# Side-chain swaps in a minibinder against a Sulfolobaceae protein

The target is a polymerase nucleotidyl transferase domain-containing protein from Sulfolobaceae.

Target sequence: MKLEPYIEFVKEKMYILSNFPQISPVIYEAIRKSLDEYNVKAEIYFFGSIIEGKITVMSDIDVAILVDKVPDKRKEIVRRVFELLENKGLPWWLPLEIHFFTPSMFNAFKKGGANFIRAEDYIKKRRS

Starting binder sequence: GKEEEIARLMRDVAAIEATINALKDSKDGDDQDLMWSLSVEARKKRKMLILLGEQLIAEILSQ

Modelled complex:
Amino acid sequence: MKLEPYIEFVKEKMYILSNFPQISPVIYEAIRKSLDEYNVKAEIYFFGSIIEGKITVMSDIDVAILVDKVPDKRKEIVRRVFELLENKGLPWWLPLEIHFFTPSMFNAFKKGGANFIRAEDYIKKRRS
Amino acid sequence: GKEEEIARLMRDVAAIEATINALKDSKDGDDQDLMWSLSVEARKKRKMLILLGEQLIAEILSQ
């Protein structure tokens, strides 16, 4: 098998992941706007390998949306986020994973070792 | 084997991308629903591609 098409695919994904600090404000604003449109009160966190500095081709951009109750319209909220991001020029295949957490699930993940950073804090902290 | 499955997934993703591009300017709600459903499927296939490609590379390097 020729590996060239696979290598180009990997390069494309790794380019997006390596630029996460620069695209994180765009991701945050899209999520916040979608949540606002659906009247969902939430805290937004980044977590996973993208935050821990262990980025590989297997990595995703993991976002936790902390809510009191998972909204009935969660699928529509996620779809709207991707629409907003595509309108901003990000690819439709963006490796973004959006997770809705209740406080009990959020605390369980933290006890299991997950490291969450508030999206606003990550964005404010990113100076290069 | 893995090479054949990877090639099939690459073709599937390319076909989905072509369909999304053909529909991207449509204002029809059914077309927009189809594009969304296809994008969800394509993202799953892209994840599978990565997994299989890494496994194939590891097999090649172990020979």

All structures and binding outcomes here are computational predictions, not measurements.

## 1. E54Y

The starting design is the first parent, the best design so far. Its E54 hydrogen-bonds to target Y6 and rests against target V57. Mutant and parent are predicted to bind about equally. Y54 meets target M58 instead, suggesting that the original contacts are replaceable.

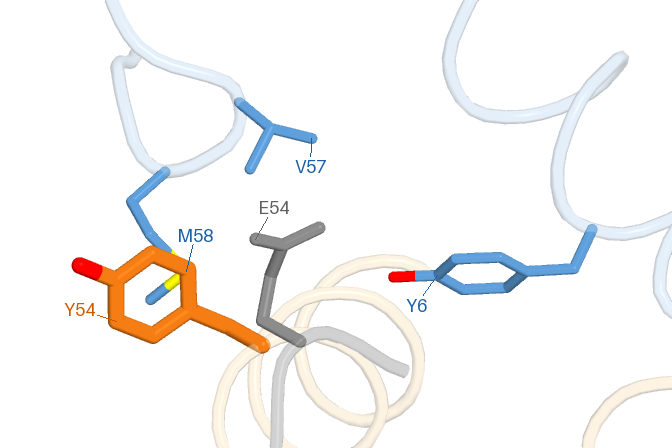
E54Y beside target Y6, V57 and M58, with the old side chain gray, the new one orange and target residues blue. The close-ups each come from a single predicted structure, whose polar contacts are dashed; some don't hold up in repeat predictions, and the text doesn't count them.

## 2. W36M

Binder W36, in helix 2, lies against target V78, R79 and F82. Once W36M is made, the binder is expected to grip far more loosely than the parent. No reliable pose emerges. Methionine probably cannot cover this helical patch as the broad indole ring does.

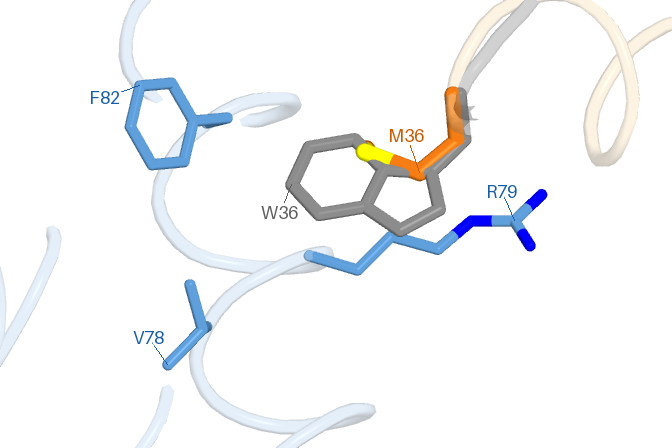
W36M laid onto the parent's pose, with target V78, R79 and F82.

## 3. K47N

Binder K47 forms salt bridges with target D60 and E97. K47N renders the binder far less potent in predicted binding. Its placement is uncertain, but a short, neutral asparagine is unlikely to satisfy these carboxylates.

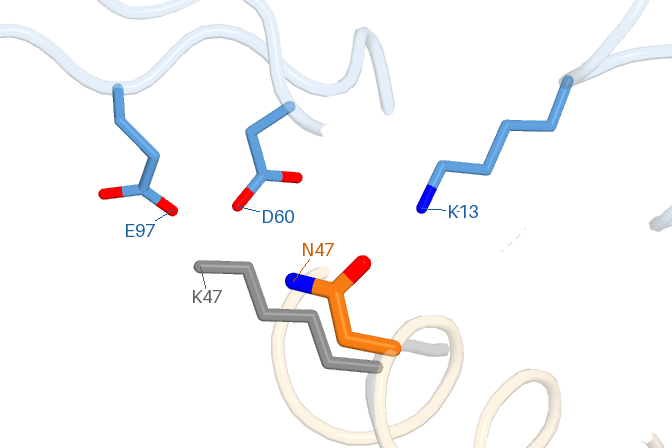
K47N with target K13, D60 and E97.

## 4. R46K

Binder R46 touches target F9 and W93 and forms a salt bridge with target E12. Against the parent, the R46K mutant is predicted to bind more weakly. It cannot be placed with confidence. Lysine keeps the charge, so arginine's reach and flat guanidinium group may also matter.

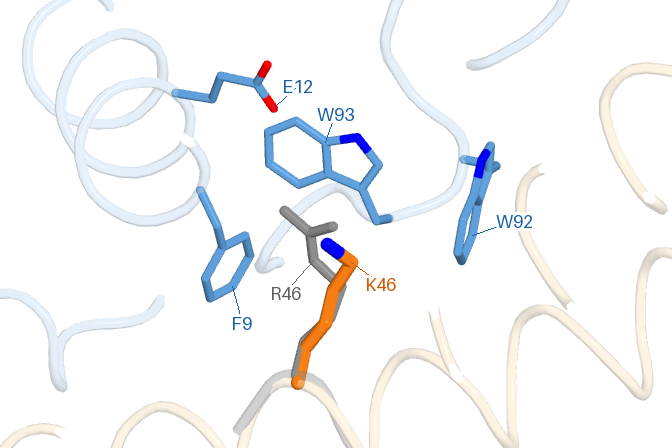
R46K with target F9, E12, W92 and W93.

## 5. I20M+L49V

Binder I20, in helix 1, contacts target W92, while L49, in helix 2, contacts target F9. With both swaps, the binder is expected to grip far more tightly, and this mutant becomes the parent.

M20 stays against W92, and V49 touches target Y6 as well as F9. Binder M10 and V13 also gain contact with F9, and binder R43 settles against W92. The helices may fit the aromatic surface more closely, though neither swap can be credited alone.

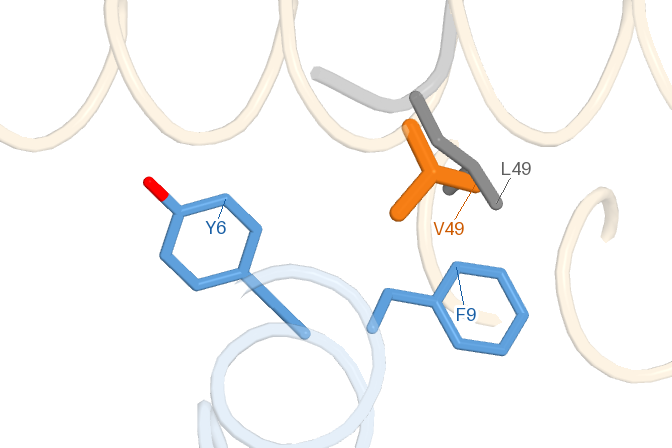
L49V with target Y6 and F9.

## 6. A7E+Q32R

Binder A7 has no stable target contact, and Q32 makes a backbone hydrogen bond to target R79. A7E+Q32R leaves predicted binding essentially unchanged. E7 only grazes target M1, and R32 keeps the backbone bond, which presumably depends little on the side chain.

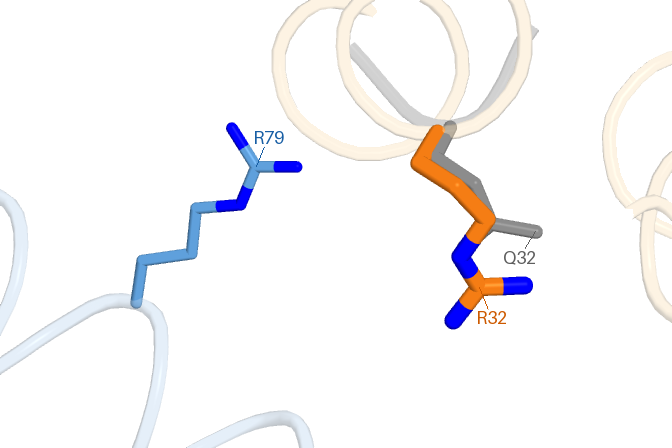
Q32R with target R79.

## 7. D33A+L51K

Binder D33 forms a salt bridge with target R79, and L51 rests on target M58. This mutant is predicted to bind more weakly than the parent. A33 hardly reaches R79, while K51 stays on M58. Binder W36 gains contact with target V78, and binder V49 loses target Y6. The cost could come from the missing salt bridge or from placing a charge against nonpolar M58.

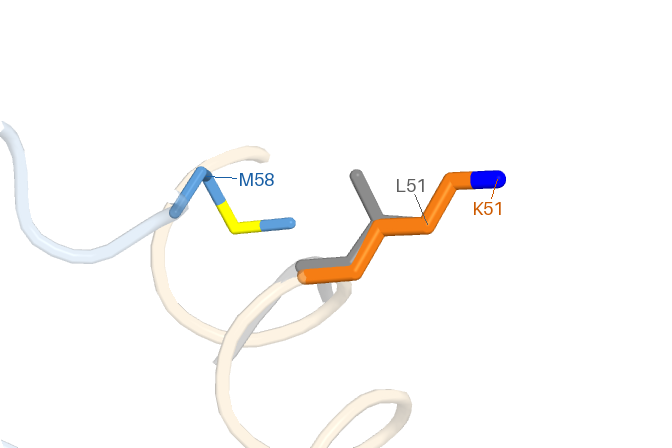
L51K with target M58.

## 8. A42G

Binder A42, in helix 2, sits against target W92. Once A42G is made, the modelled grip is tighter, and the mutant becomes the parent. G42 only brushes W92, so the contacts do not explain the gain. Removing the methyl group may give the ring more room.

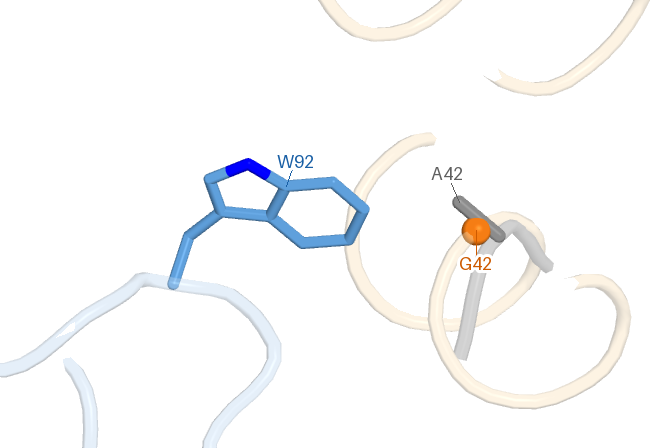
A42G with target W92.

## 9. E54R

Binder E54 hydrogen-bonds to target Y6 and lies against both Y6 and V57 of the target. E54R renders the binder about as potent as the parent in predicted binding. Like tyrosine earlier, R54 shifts to target M58, again suggesting a tolerant position.

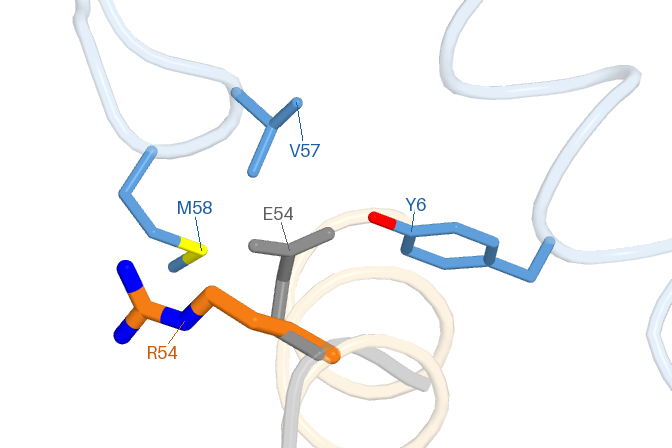
E54R with target Y6, V57 and M58.

## 10. E17P+E54G

Binder E17 hydrogen-bonds to target W92, and E54 engages target Y6 and V57. Relative to the parent, the double mutant has weaker computed binding. P17 scarcely meets W92, and G54 makes a backbone hydrogen bond to Y6.

Binder V13 and I16 gain contact with W92, and binder R46 bonds to the backbone of target F9. However, binder R43 and R46 lose their packing against W92, and binder M10 leaves F9. Proline and glycine can both destabilize helices, so either swap may contribute.

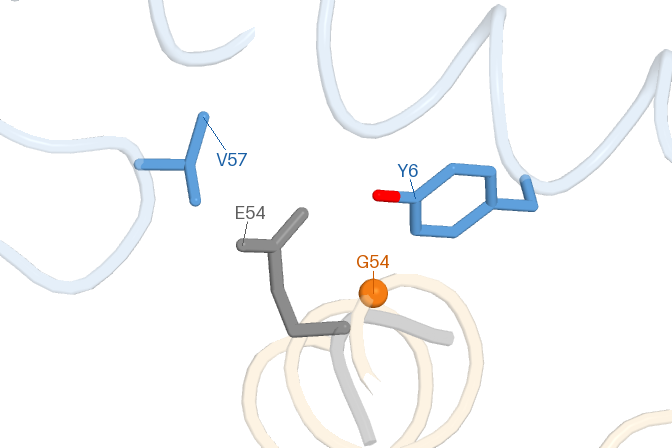
E54G with target Y6 and V57.

## 11. Q32R+R46E

Binder Q32 has its backbone bond to target R79, while R46 lies against target F9, W92 and W93 and pairs with target E12. Once both swaps are made, the binder is expected to hold far more loosely. R32 retains the bond. E46 keeps F9 and W93 but loses W92 and the salt bridge, and binder E17 loses its bond to W92, among other shifts. Repulsion between E46 and E12 is a likely cause, although that swap is not tested alone.

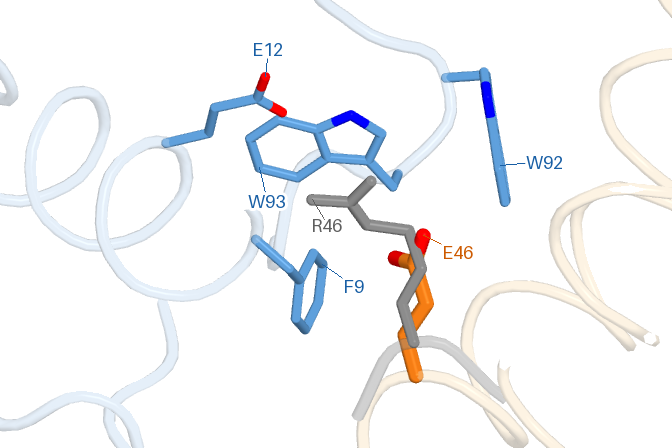
R46E with target F9, E12, W92 and W93.

## 12. R46P

Binder R46 links helix 2 to target E12 and the same aromatic cluster. R46P renders the binder far less potent in modelled binding. No dependable pose results. Proline removes the charge and long side chain, and probably distorts the helix too.

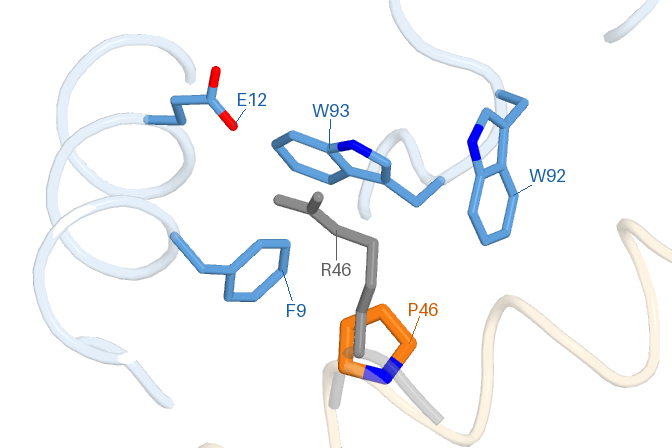
R46P with target F9, E12, W92 and W93.

## 13. G53W

Binder G53 makes only glancing contact with target Y6. The G53W mutant is predicted to bind more weakly than the parent. W53 reaches target M1, L3 and Y6, but binder I50 loses target F9 and V10, and binder E17 loses its bond to target W92. The added bulk seems to displace more useful contacts.

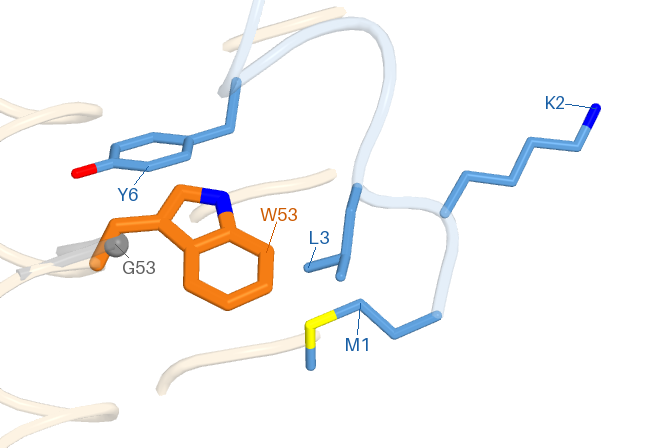
G53W with target M1, K2, L3 and Y6.

## 14. I57V

Binder I57, late in helix 2, touches target L3 and Y6. After I57V, the expected grip is about as tight as the parent's. The valine keeps only Y6, suggesting that this position's contact with L3 adds little.

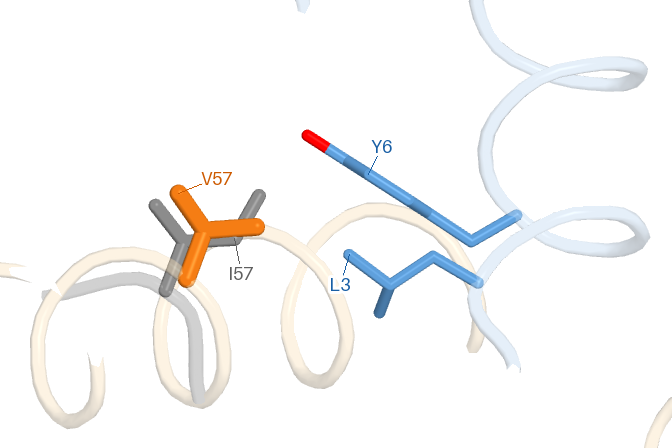
I57V with target L3 and Y6.

## 15. R43L

Binder R43 lies against target F82, W92 and W93 and hydrogen-bonds to the W92 backbone. R43L lowers predicted binding potency. L43 retains only W93, and binder I50 loses target M58. Leucine's side chain cannot donate the hydrogen bond and is probably too short to span these rings.

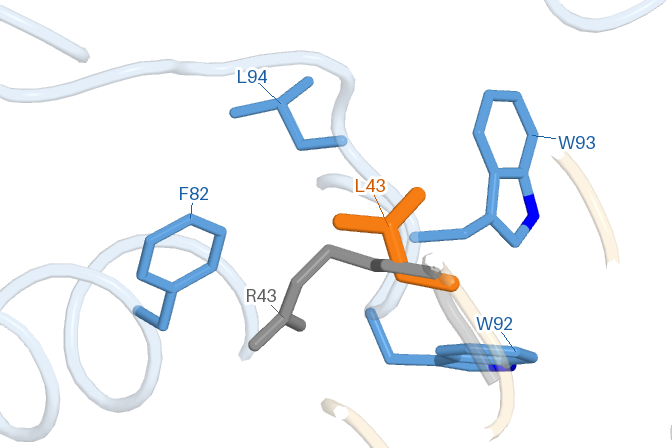
R43L with target F82, W92, W93 and L94.

## 16. D33A

Binder D33, the salt-bridge partner of target R79, is now swapped alone. Mutant and parent are predicted to bind similarly. A33 makes little contact with R79, so the bridge appears dispensable. This points to L51K as the liability in mutant 7, although that parent lacks A42G.

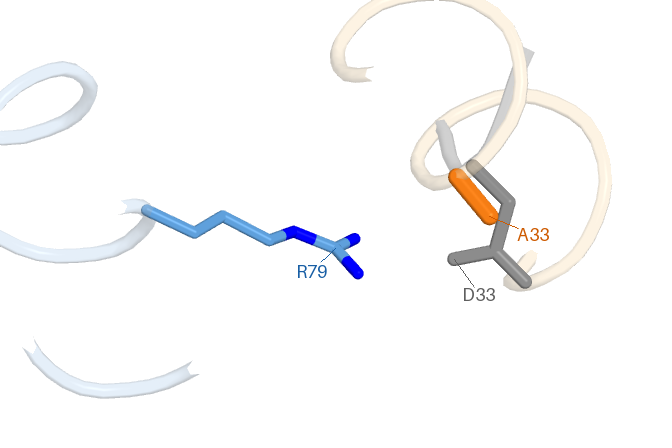
D33A with target R79.

## 17. M10A

Binder M10, in helix 1, contacts target P5 and F9. Once M10A is made, the binder is expected to grip more tightly, and the mutant becomes the parent. A10 keeps only P5, but binder I6 and V49 now reach P5 too, and binder V13 meets target W92. The smaller side chain may let its neighbours approach more closely.

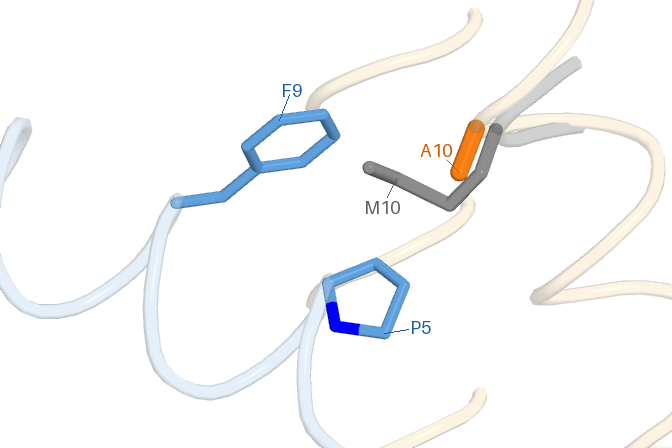
M10A with target P5 and F9.

## 18. I50W

Binder I50 nestles among target F9, V10, V57 and M58. I50W renders the binder far less potent in predicted binding. W50 touches only target F9 and K13, and binder V49 loses target P5. Tryptophan appears too large for this hydrophobic pocket.

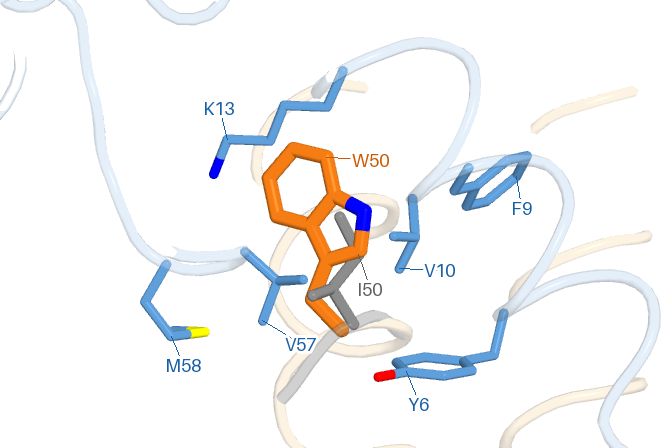
I50W with target Y6, F9, V10, K13, V57 and M58.

## Final design and target preferences

The best design carries M10A+I20M+A42G+L49V. It is predicted to bind far more tightly than the start, with a confidently modelled interface.

Final binder sequence: GKEEEIARLARDVAAIEATMNALKDSKDGDDQDLMWSLSVEGRKKRKMVILLGEQLIAEILSQ

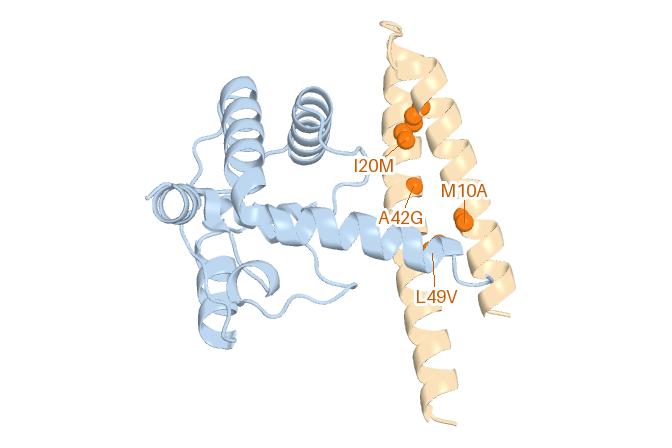
The final complex, with the target pale blue, the binder pale orange and side chains that differ from the start as orange spheres.

The predictions favor an interface carried by binder helix 2. It needs a broad aromatic side chain at 36 against target R79 and F82, and arginines at 43 and 46 against target W92 and W93, with R46 also pairing with target E12. Lysine at 47 suits target D60 and E97, and isoleucine at 50 fits among target F9, V10, V57 and M58.

Around this core, the predictions favor small residues at binder positions 10 and 42, M20 together with V49, and probably a nonpolar residue at 51. Positions 7, 32, 33, 54 and 57 tolerate some change. They disfavor replacing the core residues, placing tryptophan at 50 or 53, and combining proline at 17 with glycine at 54.